# Reshaping a minibinder against a DUF7674 protein

The target was a DUF7674 domain-containing protein from Gammaproteobacteria, possibly a single domain of it. Its largely helical binding site ran from an acidic loop, across exposed aromatic rings and further carboxylates, to a patch of tryptophan, phenylalanine and histidine.

Target sequence: MKTDDVVYNLLNEISVQFPDVKALMSIYDEDETTFKMEAFAKATTHAFALGYMEQAQRYLSFMAEKLINAEAKVIEYIDVYYVETLFWCASSHTIAVGWPLVPGNLQKLYINFHGKAPQN

The starting design, a 64-residue minibinder, met this site with two helices: SAERKRREPVFILARAVFRLVRERGLGRRFREEMYRIFDALFLEEPVDEVREMVRALLEKVLRQ

Folding the sequences together gives this model.
């Protein structure tokens, strides 16, 4: 499978698993894969902000699972376009309730980029 | 959309430069500049302004 195909497959799997996220990604063209992934990250942060903890945990658990033994391009997309954006501009409350629920492998990617856990 | 098509290359370039900063161990040194650009991307500031910020950061990193 070509490198670009693994990203399209990941986005399709997200859309099948999470119809609400599919709707959010639908405003982007098929080839705008980076913006689609960022939209998923924003949806995850918004779910915490709205108090939808179980929903946010389902998103995070799905992505944490996909990271396990993933191909390089999949790792890049999860690391760069999903994890880096998590909690950006989020309130102190959203961070406090959400961060402890982020799976450890995703927390490690976040800290590797940001240098620390998210702060308001 | 045509605006997103103009914005996407700058978005990708910025994220590539952020990775270069991290790979070279320069994250603490350039955190403030990276975060300013990240904020500009998040708020969708004018593409030409963001491109200039990214080019300026890249130049500083390459001079290290």
């Amino acid at each position: 499978m070509k490198t670009d195909d693994v990203v399209y497959n990941l986005l399709n799997e997200i859309s099948v698993q999470f119809p609400d996220v599919k709707a959010l990604m639908s405003i982007y063209d098929e080839d705008e894969t980076t913006f689609k992934m960022e939209a998923f990250a924003k949806a995850t942060t918004h779910a915490f902000a709205l108090g939808y903890m179980e929903q946010a945990q389902r998103y995070l658990s799905f992505m944490a699972e996909k990271l396990i033994n993933a191909e390089a391009k999949v790792i890049e997309y999860i690391d760069v376009y999903y994890v880096e954006t998590l909690f950006w501009c989020a309130s102190s409350h959203t961070i406090a309730v959400g961060w402890p629920l982020v799976p450890g492998n995703l927390q490690k990617l976040y800290i590797n980029f940001h240098g620390k856990a998210p702060q308001n | 959309s045509a605006e997103r098509k103009r914005r996407e290359p700058v978005f990708i370039l910025a994220r590539a430069v952020f990775r270069l900063v991290r790979e070279r161990g320069l994250g603490r040194r350039f955190r403030e500049e990276m975060y300013r650009i990240f904020d500009a991307l998040f708020l969708e500031e004018p593409v030409d302004e963001v491109r200039e910020m990214v080019r300026a950061l890249l130049e500083k990193v390459l001079r290290q």

All structures and binding outcomes here were predicted, not measured. Each candidate made one change to the running best, initially the starting design, and was compared with it.

## Phenylalanine 42 to tyrosine

Changing phenylalanine 42 to tyrosine was predicted to be unfavorable for binding. Both rings, on the binder's second helix, rested against the target's Lys42, Trp88 and Cys89. The added hydroxyl found no hydrogen bond, but the unchanged contacts left the decline unexplained.

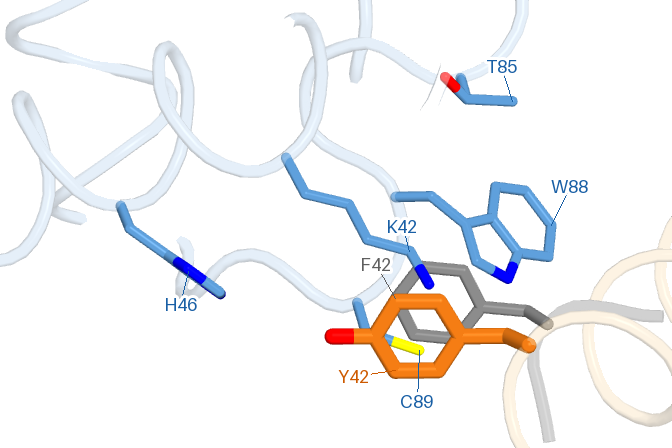
Phenylalanine 42 to tyrosine, with the old side chain gray, the new one orange and target residues, including Lys42, Trp88 and Cys89, blue. Throughout, dashed lines are the polar contacts of just the one model drawn; some don't hold up in repeat predictions, and the text doesn't count them.

## Glutamic acid 8 to glutamine

Modeling suggested that changing glutamic acid 8 to glutamine gained the binder affinity. On the first helix, Glu8 had held its negative charge close to the target's Glu32. The neutral amide kept contact with target Phe35 and hydrogen-bonded to Thr34 and the Asp31 backbone, probably trading repulsion for attraction. Gln8 was carried forward.

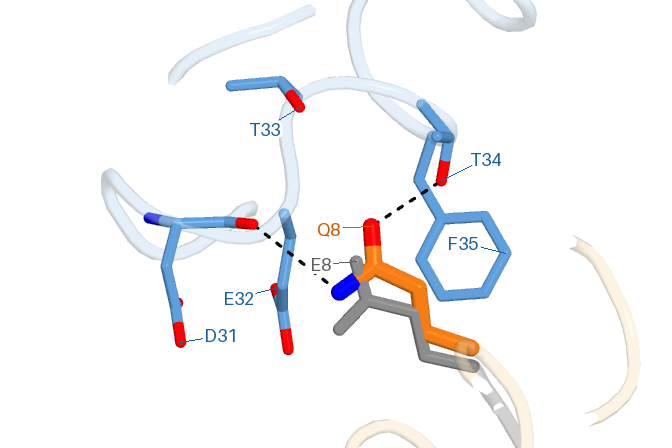
Glutamic acid 8 to glutamine beside target Asp31, Glu32, Thr34 and Phe35.

## Phenylalanine 42 to tyrosine, revisited

With Gln8 in place, changing phenylalanine 42 to tyrosine roughly matched the running best in predicted binding. Either ring touched target Lys42, Thr85, Trp88 and Cys89. The hydroxyl again added no bond, and Phe42 stayed.

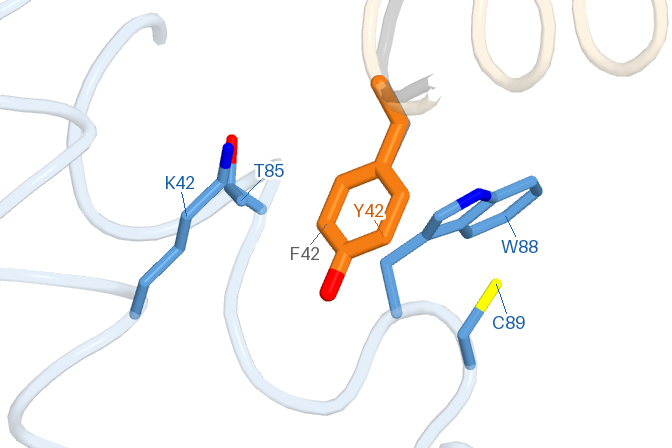
Phenylalanine 42 to tyrosine among target Lys42, Thr85, Trp88 and Cys89.

## Arginine 31 to glutamic acid

When arginine 31 was changed to glutamic acid, predicted binding fell sharply. Arg31, on the second helix, lay near the target's positive Lys116, so reversing its charge might have created a salt bridge. Instead, the binder could not be placed reliably. The target's many acidic residues may have disfavored extra negative charge, though no contacts were available to confirm this.

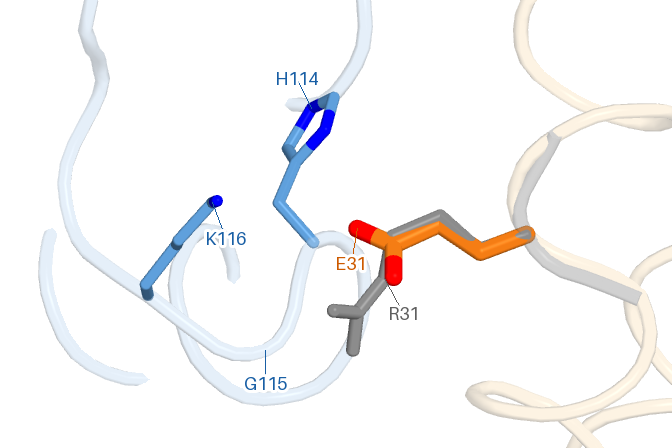
Arginine 31 to glutamic acid, overlaid on the earlier pose near target His114 and Lys116.

## Phenylalanine 38 to proline

Changing phenylalanine 38 to proline was expected to make the binder far inferior to the running best. Phe38 had lain against target Glu84, Thr85 and Trp88, and the variant gave no trustworthy complex. Proline lacks the backbone hydrogen that a helix needs, so it probably disturbed the second helix as well as removing a large contact surface.

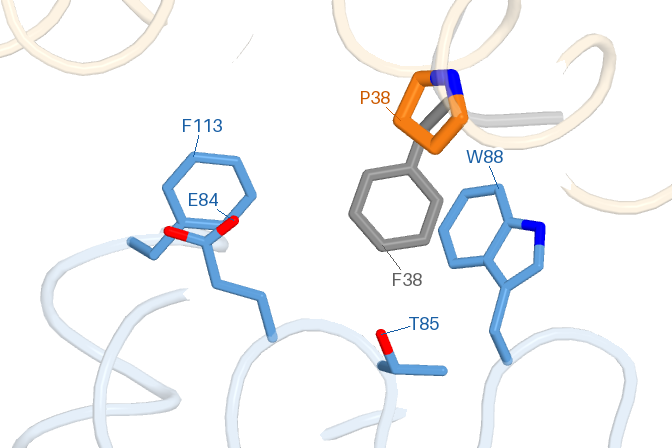
Phenylalanine 38 to proline, overlaid on the earlier pose near target Glu84, Thr85 and Trp88.

## Phenylalanine 11 to isoleucine

Changing phenylalanine 11 to isoleucine lowered predicted affinity. From the first helix, Phe11 had spanned target Thr34, Phe35, Glu38 and Tyr81, whereas isoleucine reached only Phe35 and Tyr81. The smaller, branched side chain apparently underfilled the space, and a new salt bridge from binder Arg15 to target Glu38 did not compensate.

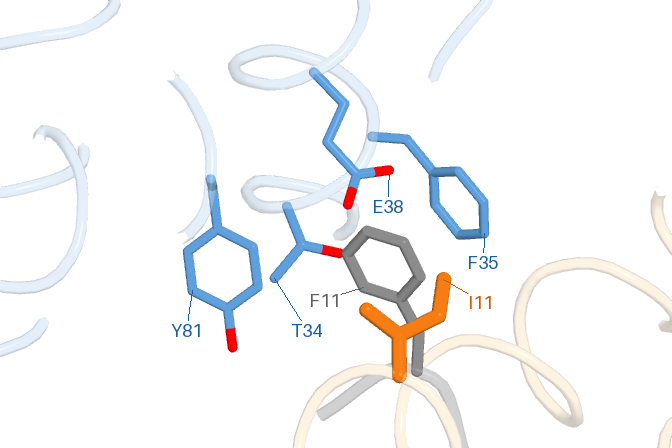
Phenylalanine 11 to isoleucine among target Thr34, Phe35, Glu38 and Tyr81.

## Glutamine 8 to tyrosine

Changing glutamine 8 to tyrosine was strongly unfavorable for modeled binding. Tyrosine kept glutamine's contacts and added others, including backbone hydrogen bonds to target Thr33 and Thr34. However, binder Lys5 stopped packing against target Asp29, and binder Arg7 left target Phe35. The bulky ring may have made its contacts at its neighbors' expense.

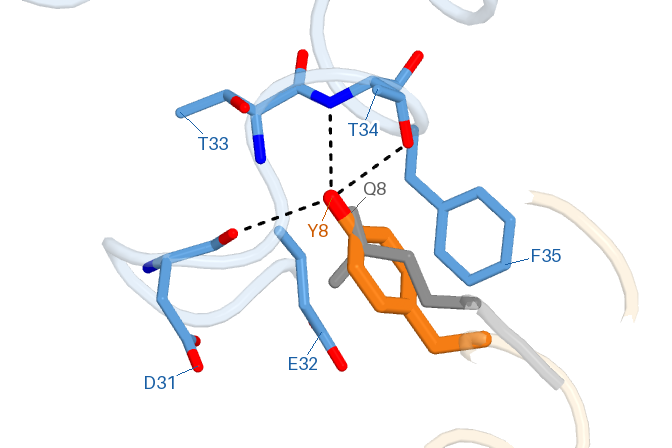
Glutamine 8 to tyrosine beside target Asp31 through Phe35.

## Phenylalanine 11 to tryptophan

Modeling suggested that changing phenylalanine 11 to tryptophan cost much affinity. The indole still met target Phe35, Glu38 and Tyr81, even hydrogen-bonding to Glu38, but lost Thr34. With smaller and larger replacements both faring worse, this space seemed to suit phenylalanine's shape.

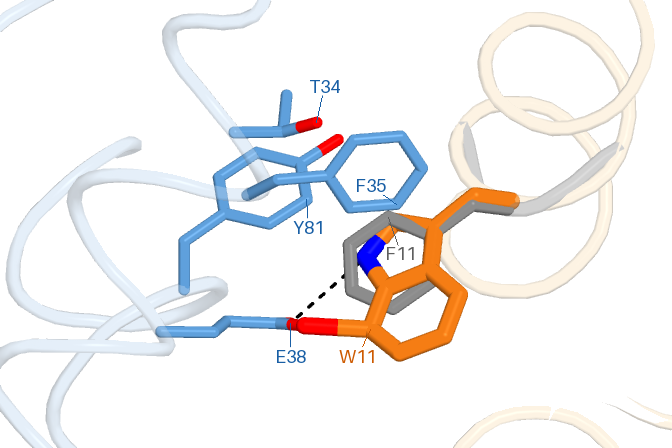
Phenylalanine 11 to tryptophan among target Thr34, Phe35, Glu38 and Tyr81.

## Arginine 15 to lysine

The candidate changing arginine 15 to lysine outperformed the running best in the predictions. This first-helix position kept its salt bridge to target Glu84 and its packing against Val80, while losing Tyr81 and a hydrogen bond to the Val80 backbone. Those losses did not explain the gain, though the slimmer cation may have fitted more easily. Lys15 was carried forward.

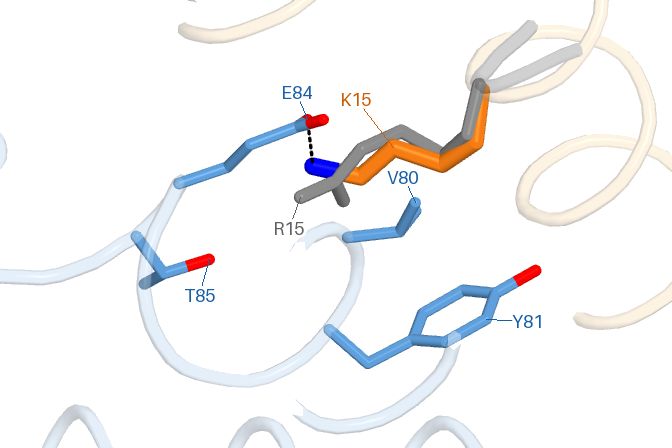
Arginine 15 to lysine near target Val80, Tyr81 and Glu84.

## Lysine 5 to leucine

With lysine 5 changed to leucine, predicted binding dropped steeply. Near the start of the first helix, Lys5 had formed salt bridges with target Asp29, Asp31 and Glu32. Leucine offered these carboxylates no charge, and no dependable binding pose emerged, suggesting that the lysine was an electrostatic anchor.

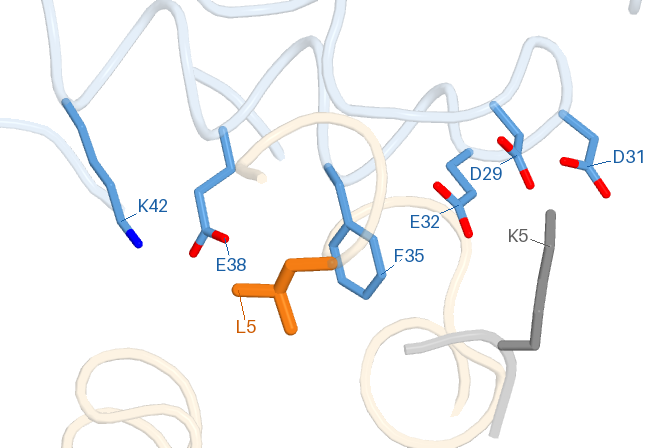
Lysine 5 to leucine, overlaid on the earlier pose near target Asp29, Asp31 and Glu32.

## Aspartic acid 39 to isoleucine

Changing aspartic acid 39 to isoleucine left the binder far behind the running best in predicted binding. Asp39, on the second helix, had both touched and hydrogen-bonded to target Trp88, while isoleucine only touched it. Tryptophan's ring nitrogen is a hydrogen-bond donor, and losing its partner probably mattered, although contacts also shifted elsewhere.

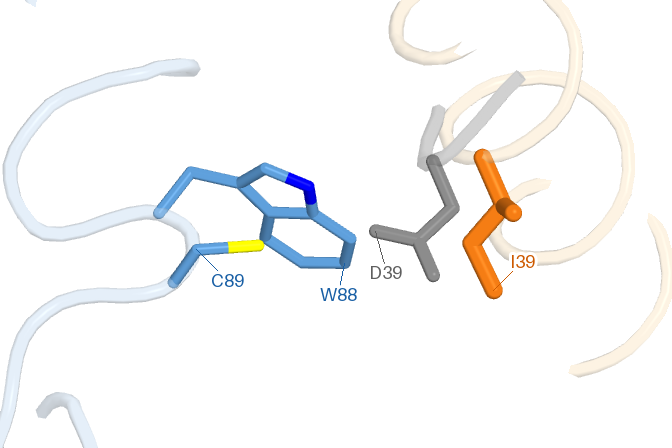
Aspartic acid 39 to isoleucine beside target Trp88 and Cys89.

## Tyrosine 35 to glutamine

Changing tyrosine 35 to glutamine greatly reduced computed affinity. Tyr35, also on the second helix, had bridged target Trp88 and His114, hydrogen-bonding to the histidine. Glutamine retained only Trp88, and binder Asp39 lost its hydrogen bond to that residue. The ring seemed to support an arrangement that a flexible amide could not.

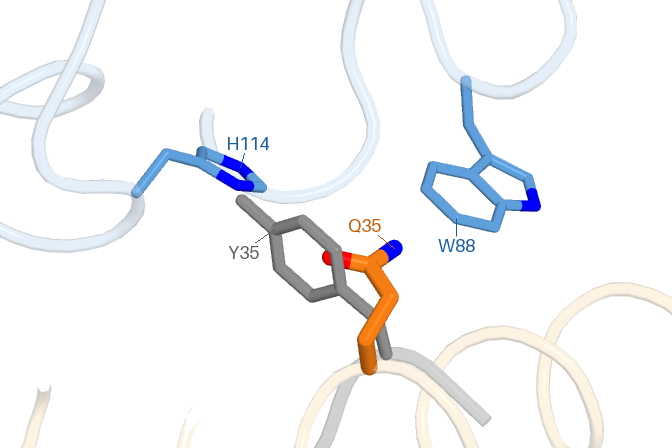
Tyrosine 35 to glutamine beside target Trp88 and His114.

## Phenylalanine 42 to arginine

Changing phenylalanine 42 to arginine was predicted to be highly unfavorable. Arginine kept target Trp88, formed a salt bridge with Glu38 and hydrogen-bonded to Thr85, but gave up Lys42 and Cys89. Binder Tyr35 also lost contact with target Trp88. The new polar bonds apparently could not replace a ring's packing.

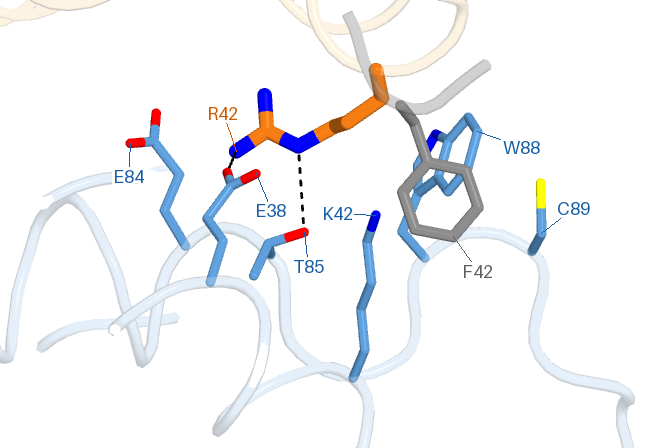
Phenylalanine 42 to arginine among target Glu38, Lys42, Thr85, Trp88 and Cys89.

## Phenylalanine 38 to methionine

Modeling suggested that changing phenylalanine 38 to methionine strengthened binding. Methionine kept target Glu84 and Trp88, released Thr85 and reached Phe113 and His114, while binder Met34 also met Phe113. Flexible, nonpolar and comfortable in a helix, it probably settled among the target's rings better than a rigid phenyl group. Met38 was carried forward.

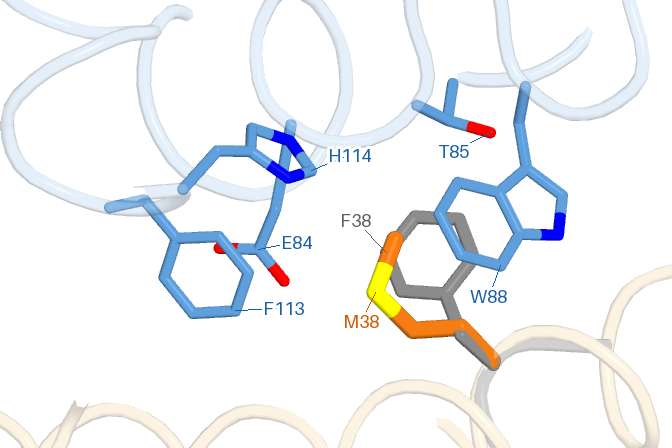
Phenylalanine 38 to methionine among target Glu84, Trp88, Phe113 and His114.

## Glutamine 8 to asparagine

In the predictions, changing glutamine 8 to asparagine fell well short of the running best. Asparagine still hydrogen-bonded to target Thr34 and touched Phe35, but lost Glu32 and the bond to the Asp31 backbone. One carbon shorter, it presumably could not carry the same amide far enough.

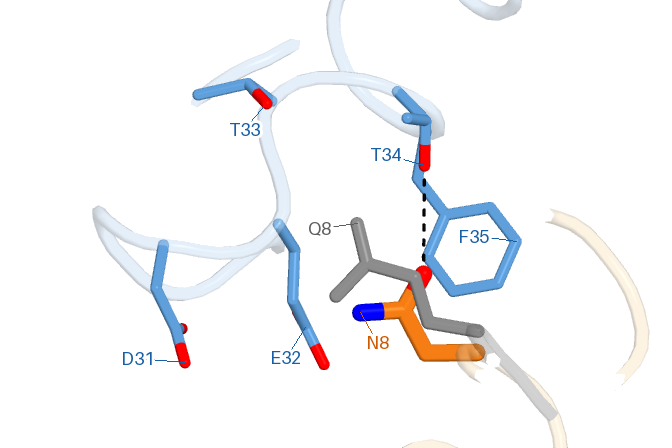
Glutamine 8 to asparagine beside target Asp31, Glu32, Thr34 and Phe35.

## Glutamine 8 to tyrosine, revisited

With Lys15 and Met38 present, changing glutamine 8 to tyrosine lowered predicted binding, though less severely than before. Tyrosine added packing and a backbone hydrogen bond at target Thr34. Amid other shifts, binder Arg4 stopped packing against target Glu32, and binder Met38 left target His114. Again, the ring may have unsettled the wider fit.

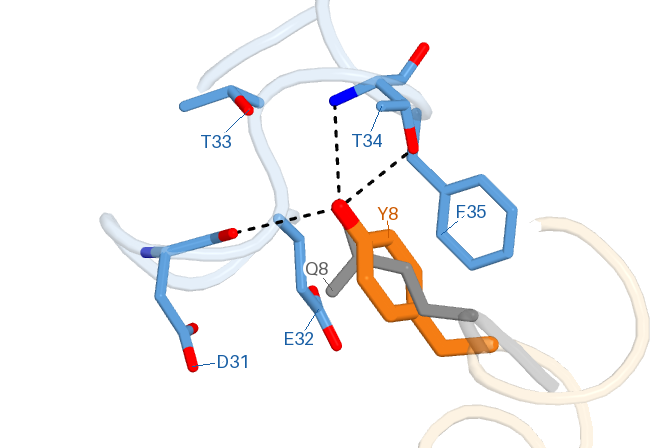
Glutamine 8 to tyrosine alongside target Asp31 through Phe35.

## Lysine 15 to leucine

Changing lysine 15 to leucine made the binder far inferior to the running best in modeled binding. Lys15 had rested on target Val80 and Tyr81 while pairing with Glu84. Leucine might have suited the first two, but could not form the salt bridge that both lysine and arginine had made. No convincing complex was found, suggesting that the charge was important.

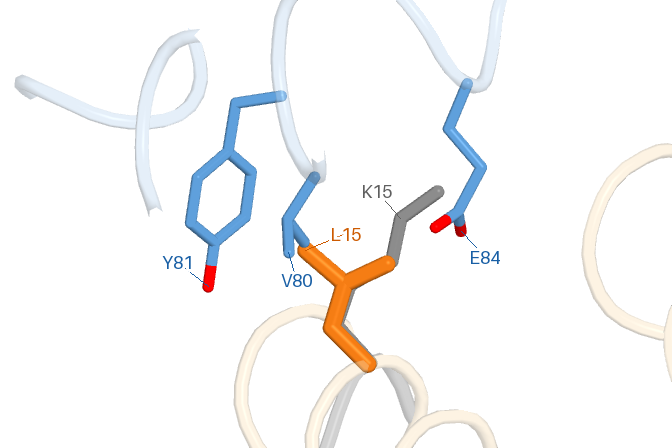
Lysine 15 to leucine, overlaid on the earlier pose near target Val80, Tyr81 and Glu84.

## The final design and the target's preferences

The best design combined glutamic acid 8 to glutamine, arginine 15 to lysine and phenylalanine 38 to methionine. It was predicted to bind far better than the start, with a confidently modeled interface.

Final sequence: SAERKRRQPVFILAKAVFRLVRERGLGRRFREEMYRIMDALFLEEPVDEVREMVRALLEKVLRQ

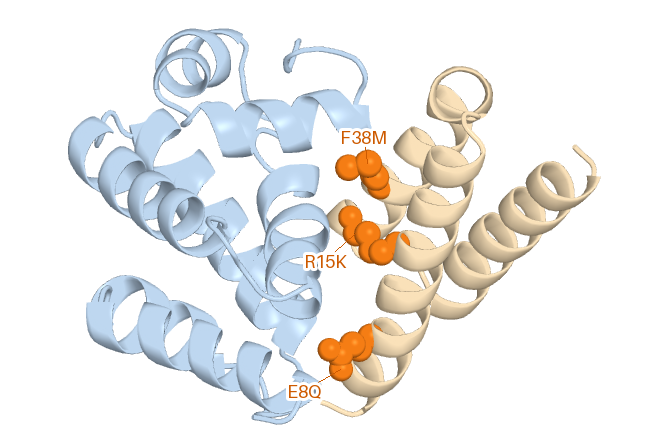
The final complex, with the target pale blue, the binder pale orange and the changed side chains as orange spheres.

On the binder's first helix, the predictions favored positive charge at position 5, facing the target's acidic loop, and at position 15, facing target Glu84, where lysine beat arginine. Position 8 did best with glutamine's neutral amide and reach, and position 11 with phenylalanine against target Phe35 and Tyr81. Binder Arg4 and Arg22 supplied further salt bridges but were never varied.

On the second helix, the predictions favored surrounding target Trp88 with a hydrogen-bonding aromatic at 35, flexible methionine at 38, a hydrogen-bond acceptor at 39 and a ring, preferably phenylalanine, at 42. They argued against acids at binder positions 8 and 31, proline within the helix, larger rings at 8 and 11, arginine at 42, and nonpolar replacements at 5, 15 and 39. Extra contacts at one residue were no guarantee of better predicted binding.